# Designing a nanobody against a carboxymuconolactone decarboxylase-like protein

The target is a carboxymuconolactone decarboxylase-like domain-containing protein.

Target sequence: MSETPTSRTPTSGTTTGTPTTARMAHPAMVLPDAMAALQALGRAVEAGPVPHRTHKLVQLRASQINGCGVCVDMHARELRAADVPEEAVWAVAAWRESPHFDEAERAALALTESVTRLADRGDTVPDAVWDAAADLFAEDELAALLLSIAGINLWNRLNAATRQPAGQRW

Starting nanobody, numbered sequentially along the chain: QVQLQESGGGLVQAGGSLRLSCAASGSTISGYAVGWYRQAPGKQRELVAVIRGTTAGYADSVKGRFTISRDNAKNTVYLQMDSLRPEDTAVYYCNAFPPGSSYYEYWGQGTQVTVSS

A model of the two together, with the target as the first chain:
Amino acid sequence: MSETPTSRTPTSGTTTGTPTTARMAHPAMVLPDAMAALQALGRAVEAGPVPHRTHKLVQLRASQINGCGVCVDMHARELRAADVPEEAVWAVAAWRESPHFDEAERAALALTESVTRLADRGDTVPDAVWDAAADLFAEDELAALLLSIAGINLWNRLNAATRQPAGQRW
Amino acid sequence: QVQLQESGGGLVQAGGSLRLSCAASGSTISGYAVGWYRQAPGKQRELVAVIRGTTAGYADSVKGRFTISRDNAKNTVYLQMDSLRPEDTAVYYCNAFPPGSSYYEYWGQGTQVTVSS
Repeated sequence: MSETPTSRTPTSGTTTGTPTTARMAHPAMVLPDAMAALQALGRAVEAGPVPHRTHKLVQLRASQINGCGVCVDMHARELRAADVPEEAVWAVAAWRESPHFDEAERAALALTESVTRLADRGDTVPDAVWDAAADLFAEDELAALLLSIAGINLWNRLNAATRQPAGQRW
Repeated sequence: QVQLQESGGGLVQAGGSLRLSCAASGSTISGYAVGWYRQAPGKQRELVAVIRGTTAGYADSVKGRFTISRDNAKNTVYLQMDSLRPEDTAVYYCNAFPPGSSYYEYWGQGTQVTVSS
């Protein structure tokens, strides 16, 4: 006699601090054509004229703002593998007070914050933030930078909405 | 620096099976997804399977016939291909990439799979 099969699959990691499973398979894994399109976008952005380090900083900062644990873990590790000092990696979340970032990087980080936090403002991407970036990046660099920011935001949203776990290894 | 090497391709009769391997060296792809692409002559390269952690995804054309898996101890991803058809004939490539970026994607050199009727 089974009156109340309460077979709730226990989340072994508890609900405090560490998620144990994703809500679903990653949408780009469910729809492989979408995965291929996202990869193609990334290739086009990488072929542009923005330095790899700048892309990594942008990706980490947007991921911190959006709370994407997968992306924070990954891009922090990639910066360290590229010989960025650990202190600089930690400082990305508070870059304004850090000596580790040059003027172009600081302009890119400011732009990243404004483009990522669109819903938090009535005046999206203030003129001062735009002008600082436009003074330091040519049109093709700005295009690559903006697409890098938008692209990582797309990935952040997919990962966060489906609770993809951080730090998975081979 | 990551290098990927495919193996396990060959000639097989329709209805047969092959297992492809993608061996990774350079130990820094923790958190990366690994995909298998294939390219038939005159066609664009298409993604057929992808794995990250224990989660896998498949193109409709291979779902139910192909299985992607990983062996963390060997730093290797496998593609088990069952019930092979002539239209599966292609060069198969593995690709490792971080989700959210393809700035650091890596490709193997490919392994030929030929399915004869």

All structures and effects on binding described here come from computer prediction, with none measured at the bench.

## CDR2 and the CDR3 loop

The first variant pairs Thr55Ala with Gly100Trp, and the predicted effect is strongly positive. In CDR2, Ala55 gives up most of threonine's contact with target Met29. In CDR3, where glycine only grazed target Trp155, the new indole lies against Val70, Trp155 and Asn159. Covering this largely nonpolar patch is the likelier source of the gain, though neither swap is tested alone. The pair becomes the baseline, the design on which the next variants are built.

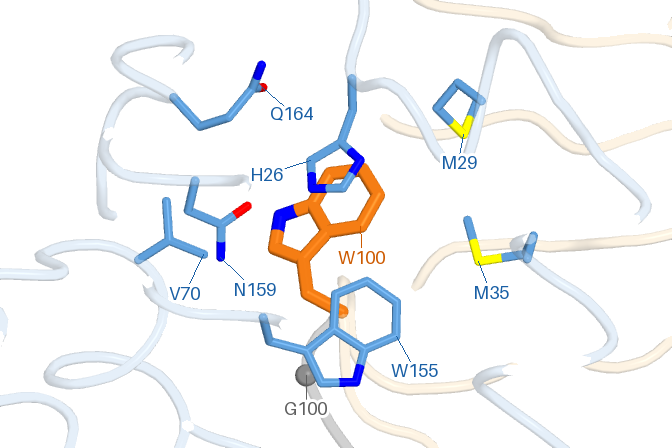
Gly100Trp near target Val70, Trp155 and Asn159, with the old side chain gray, the new one orange and target residues blue. These views use one predicted model apiece and draw its polar contacts as dashes; the text counts only contacts that most of the models share.

Gly57Phe with Pro98Leu is expected to give a much weaker binder. Yet Phe57 reaches target Ala25, Met29 and Val30, and Leu98 settles against Met74 and Trp170, where the old residues made little contact. These hydrophobic pairings look reasonable and leave the loss unexplained.

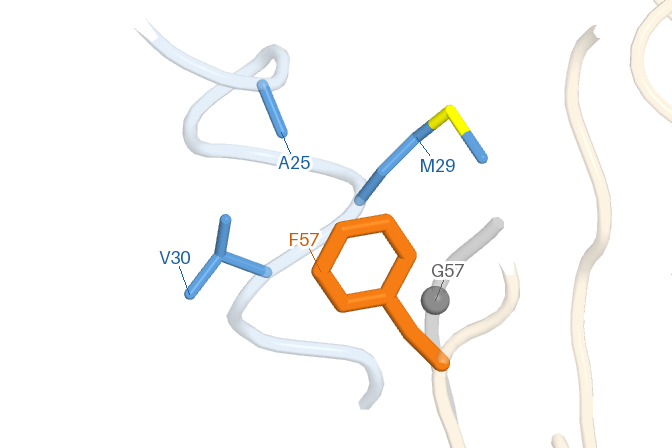
Gly57Phe beside target Ala25, Met29 and Val30.

Pro99Leu, Tyr103Phe and Tyr104Phe together are disfavored by the calculation. Leu99 gains target His26, Met29 and Met35, but the binder's Trp100 loses Trp155, so the two large neighbors may compete for room. Without their hydroxyls, Phe103 moves from target Glu46 and His52 to Gly42, and Phe104 lets go of Glu78.

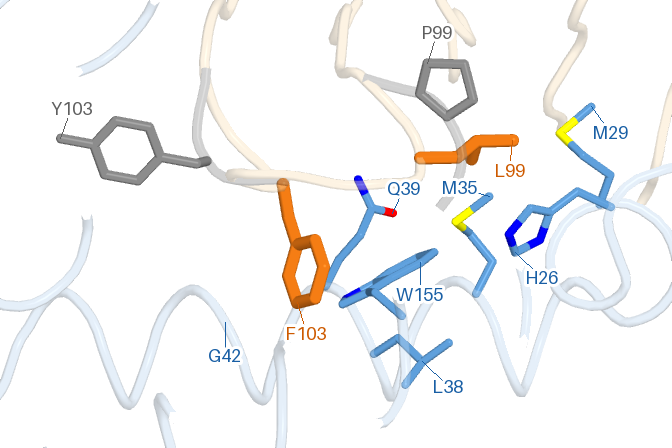
Tyr103Phe and Pro99Leu near target His26, Met29, Met35 and Gly42, with the old binder laid onto the new pose.

Combining Trp100Tyr, Ser102Gln and Tyr104Phe is expected to reduce affinity. Tyr100 keeps tryptophan's partners, adds target Cys71 and Met74, and forms a backbone hydrogen bond to His75. Gln102 reaches further than serine and hydrogen-bonds to the target backbone at Gly151. The visible loss is at Phe104, which again leaves Glu78, although the blame cannot be assigned to it alone.

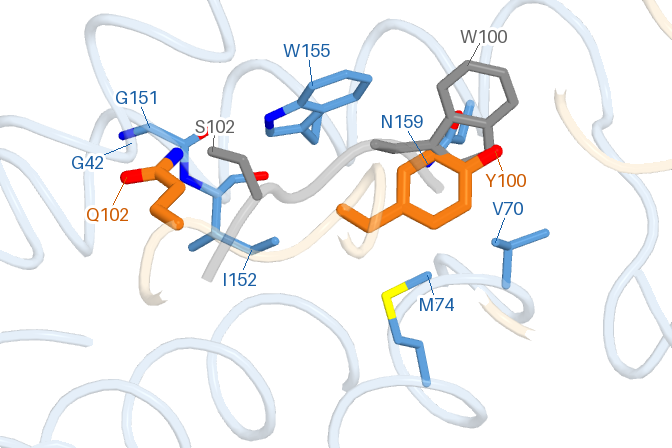
Trp100Tyr and Ser102Gln among target Gly42, Val70, Met74, Gly151 and Trp155.

## Around target Met35, Gln39 and Arg43

Val50Trp, Phe97His and Pro98Tyr are predicted to be highly damaging as a set. No reliable complex emerges, so only the old contacts offer clues. Val50 rests on target Met29, where tryptophan may be too big, and Phe97 covers Met35 and Gln39, a job that a smaller, more polar ring may do poorly.

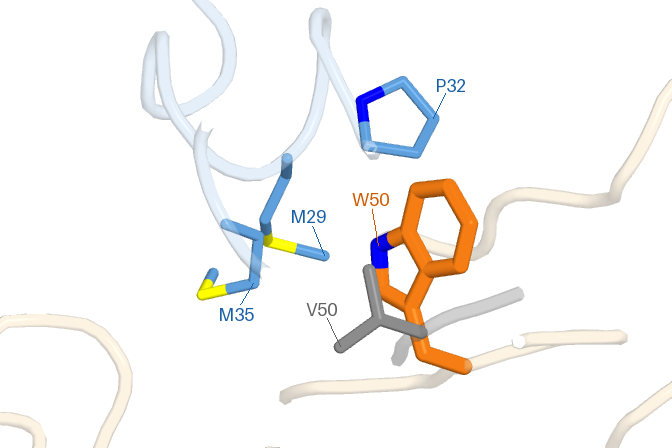
Val50Trp near target Met29, Pro32 and Met35.

For Val34Leu plus Glu105Thr, the predicted effect is strongly negative, and the binder's placement is uncertain. In the baseline, Val34 touches target Trp170 and Glu105 forms a salt bridge with Arg43. Threonine is short and uncharged, so it cannot replace that bridge.

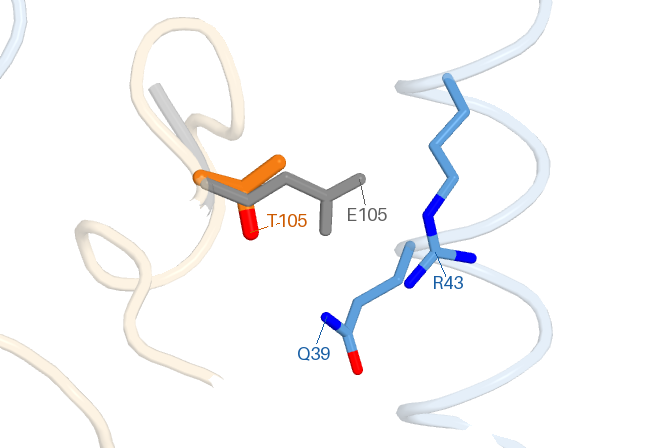
Glu105Thr near target Gln39 and Arg43, with the variant laid onto the earlier design's pose.

The calculation heavily disfavors Tyr32Arg with Ser101Arg and finds no convincing way to dock the variant. The first swap removes an aromatic partner for target Trp170. The second puts a long, positive side chain where serine sat lightly between target Lys56 and Glu78, possibly causing crowding or repulsion from the lysine.

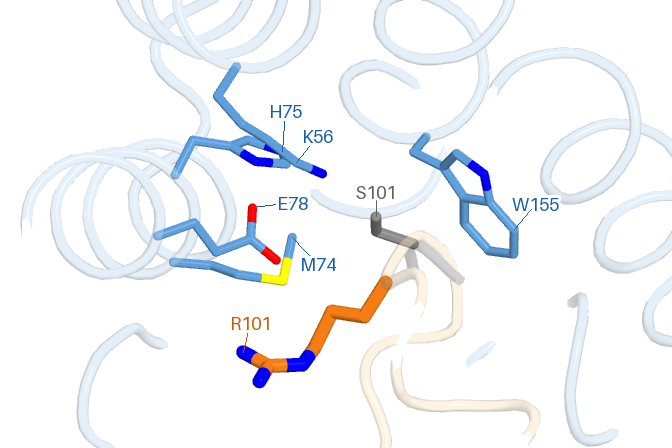
Ser101Arg near target Lys56, His75 and Glu78.

A variant carrying Tyr58Trp, Phe97His and Tyr104Phe is expected to be a far weaker binder. It has no dependable pose. Tyr58 only brushed target Met29 and Pro32, so the stronger suspects are the changes to Phe97, on Met35 and Gln39, and Tyr104, on Glu78.

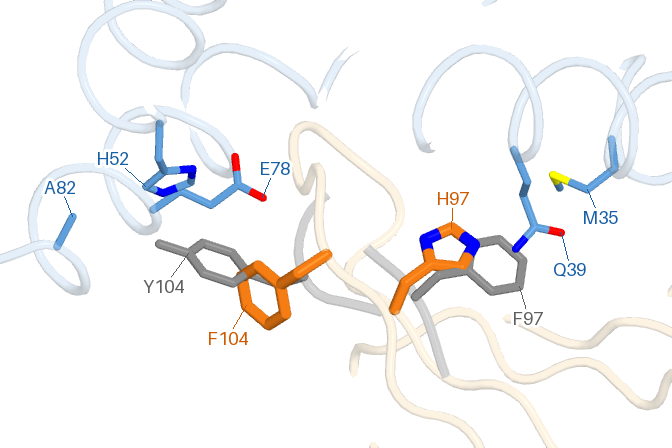
Tyr104Phe and Phe97His near target Met35, Gln39 and Glu78, with the variant laid onto the earlier design's pose.

Trp100Asn and Glu105Tyr are expected to reduce affinity sharply, and the model cannot place the binder with confidence. The pair removes both the ring against target Val70 and Trp155 and the charge that meets Arg43. Either loss could matter.

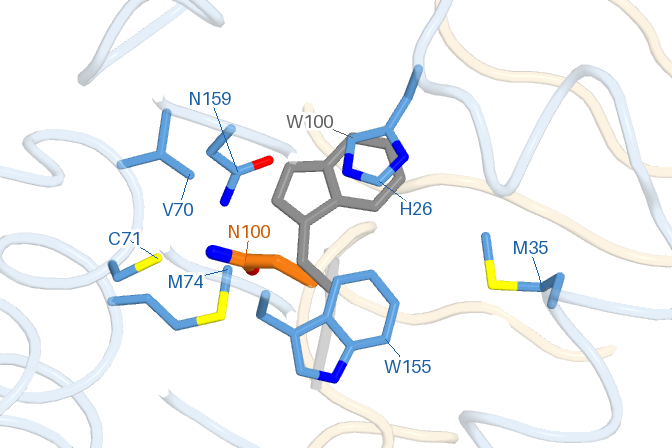
Trp100Asn near target Val70, Trp155 and Asn159.

## CDR3's edges and target Glu78

The trio Gly53Val, Ala59Glu and Tyr103Leu is predicted to be very damaging. With no trustworthy pose, the cause stays open. Gly53 and Ala59 only skirted target Arg169 and Pro32, respectively, whereas Tyr103 lay against Glu46 and His52, polar neighbors that may suit leucine badly.

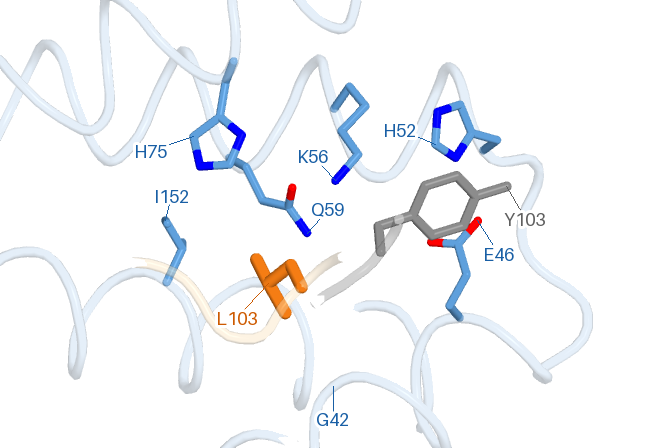
Tyr103Leu near target Glu46, His52 and Lys56.

Phe97Leu together with Pro99Ser has a large negative predicted effect and yields no credible complex. Leucine stays hydrophobic but lacks the flat face that phenylalanine presents to target Met35 and Gln39. Pro99 hardly met target Met74, though serine might loosen the loop.

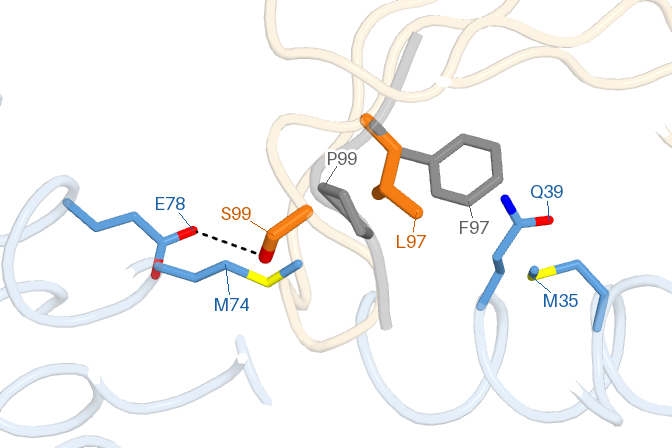
Pro99Ser and Phe97Leu near target Met35, Gln39 and Met74.

Next, Phe97Asn with Pro99Leu is strongly disfavored by the calculation. Asn97 loses target Met35 and scarcely reaches Gln39, and the binder's Asn95 also loses its hydrogen bond to Gln39. Leu99 picks up target His26 and Met35, apparently without compensating. The ring at 97 may therefore support the polar contacts around it.

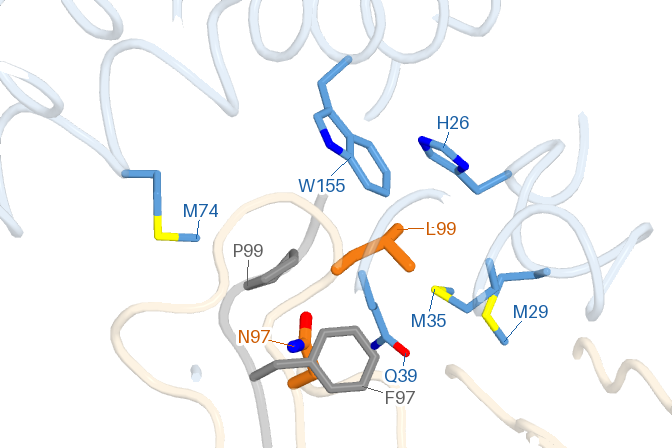
Pro99Leu and Phe97Asn near target His26, Met35 and Gln39.

Gly53Leu and Tyr104Ser make what is expected to be a weaker binder. Leu53 finds target Gln168, while Ser104 trades tyrosine's packing against Glu78 for a hydrogen bond to it. A hydroxyl without the ring may not be enough, or the CDR2 loop may miss its flexible glycine.

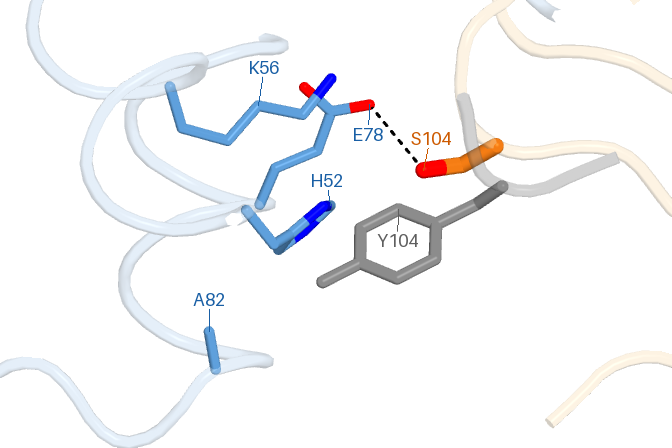
Tyr104Ser near target His52, Lys56 and Glu78.

With Gly31Ser, Gly57Ser and Ser101Pro, the predicted effect is severely negative and the binding mode is unresolved. All the original residues touched the target only lightly, so lost contacts explain little. Replacing glycines and adding a proline could instead restrict the shapes the loops can take.

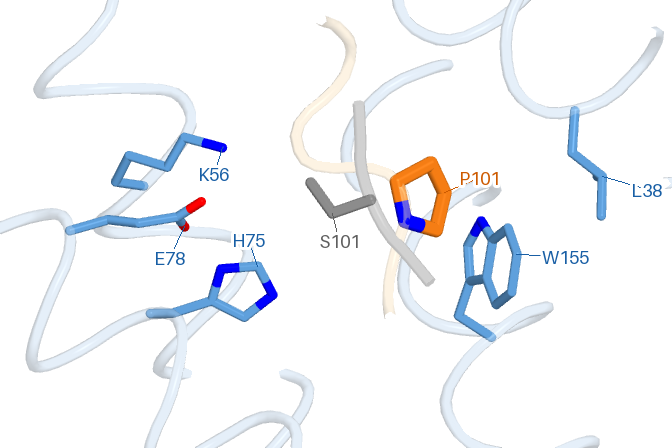
Ser101Pro near target Lys56, His75 and Glu78.

Tyr103Leu paired with Tyr104Phe is expected to reduce affinity greatly. Leu103 keeps only faint contact with target Glu46 and His52, and Phe104 drifts from Glu78 to the edge of His52. With the changes confined to these two positions, this is the clearest hint that the polar patch prefers tyrosine, with both ring and hydroxyl, at one or both.

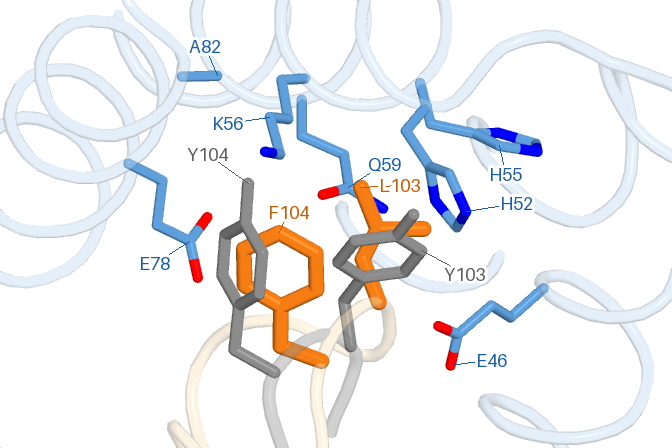
Tyr103Leu and Tyr104Phe near target Glu46, His52 and Glu78.

## From target Trp155 to Arg169

Pro98Leu, Pro99Ile and Trp100Gly are predicted to be highly advantageous together. The pose shifts: Leu98 meets target Trp170, and Ile99 nestles among His26, Met29, Met35 and Trp155, far more than the prolines touched. Gly100 keeps only glancing contacts, while the binder's Ser101 hydrogen-bonds to target Glu78 and Tyr103 gains Glu78 and Ala81.

Leucine at 98 or 99 appeared earlier in disfavored variants that kept Trp100. Glycine may supply the room and flexibility that larger neighbors need. All three swaps enter the baseline.

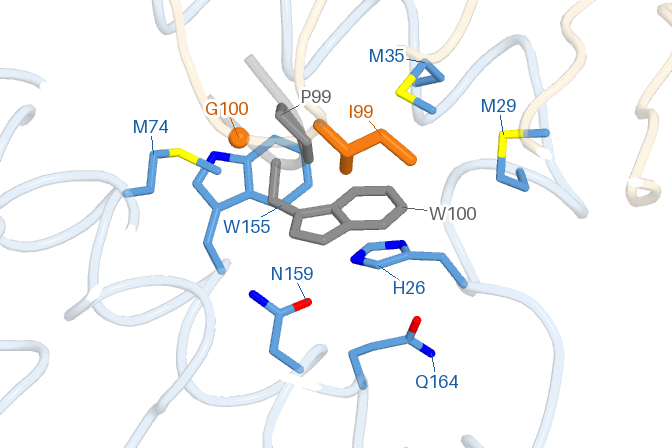
Trp100Gly and Pro99Ile among target His26, Met29, Met35 and Trp155.

Arg52His with Gly100Pro is disfavored against this baseline. The binder's His52 keeps target Met29 and adds Trp170, but loses arginine's hydrogen bond to Gln164. Pro100 contacts target Val70, Cys71, Met74 and Trp155, yet Ile99 slips off His26 and Met29, and Tyr103 off Glu78. A rigid residue at 100 seems to gain contacts at its neighbors' expense.

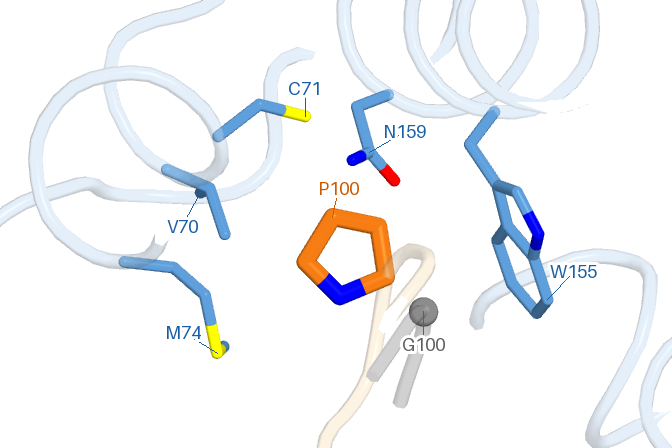
Gly100Pro beside target Val70, Cys71, Met74 and Trp155.

Gly31Arg, Arg52Asp and Gly57Phe are expected to enhance affinity. Where glycine only grazed target Trp170, Arg31 lies along Arg169 and makes hydrogen bonds involving the backbone. Asp52 keeps target Met29 and, with its charge reversed, forms a salt bridge to Arg169, which the binder's Leu98 now touches too. Phe57 again covers target Ala25, Met29 and Val30. The swaps share the credit, and all are kept.

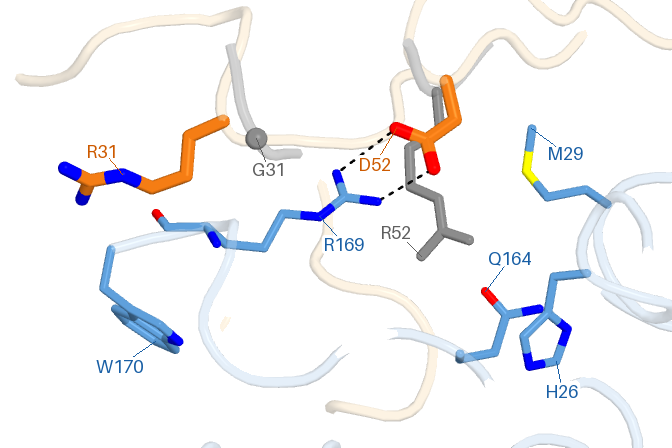
Arg52Asp and Gly31Arg near target Met29, Arg169 and Trp170.

## What the target wants

That last variant is the best overall, with a confidently modelled interface and much stronger predicted binding than the start. It carries Gly31Arg, Arg52Asp, Thr55Ala, Gly57Phe, Pro98Leu and Pro99Ile, with position 100 back to glycine.

Final sequence: QVQLQESGGGLVQAGGSLRLSCAASGSTISRYAVGWYRQAPGKQRELVAVIDGTAAFYADSVKGRFTISRDNAKNTVYLQMDSLRPEDTAVYYCNAFLIGSSYYEYWGQGTQVTVSS

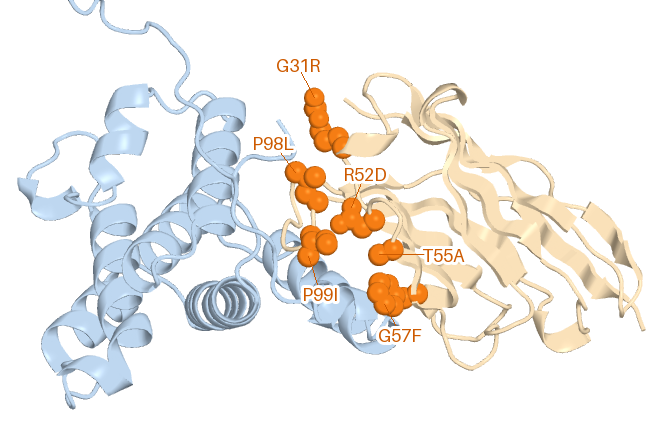
The final complex, with the target pale blue, the binder pale orange and side chains that differ from the start as orange spheres.

The predictions favor hydrophobic cover over target Met29, Met35 and their surroundings, supplied by the binder's Leu47, Val50, Phe57, Phe97 and Ile99. Ile99 also reaches target Trp155 and Leu98 meets Trp170, an arrangement that fares best with glycine at 100.

Around that core, they favor matched polar partners. The binder's Tyr37, Asn95 and Glu105 hydrogen-bond to target Gln39. Acids at 105 and 52 pair with target Arg43 and Arg169, and Arg31 adds backbone hydrogen bonding at Arg169. Target Glu78 is met by a small hydroxyl side chain at 101 and tyrosines at 103 and 104.

The calculations disfavor every variant that replaces Phe97, Ser101, Tyr103, Tyr104 or Glu105, although each such swap comes with others. They also argue against enlarging 98 or 99 beside a bulky residue at 100, and against judging a swap by its new contacts without checking what its neighbors lose.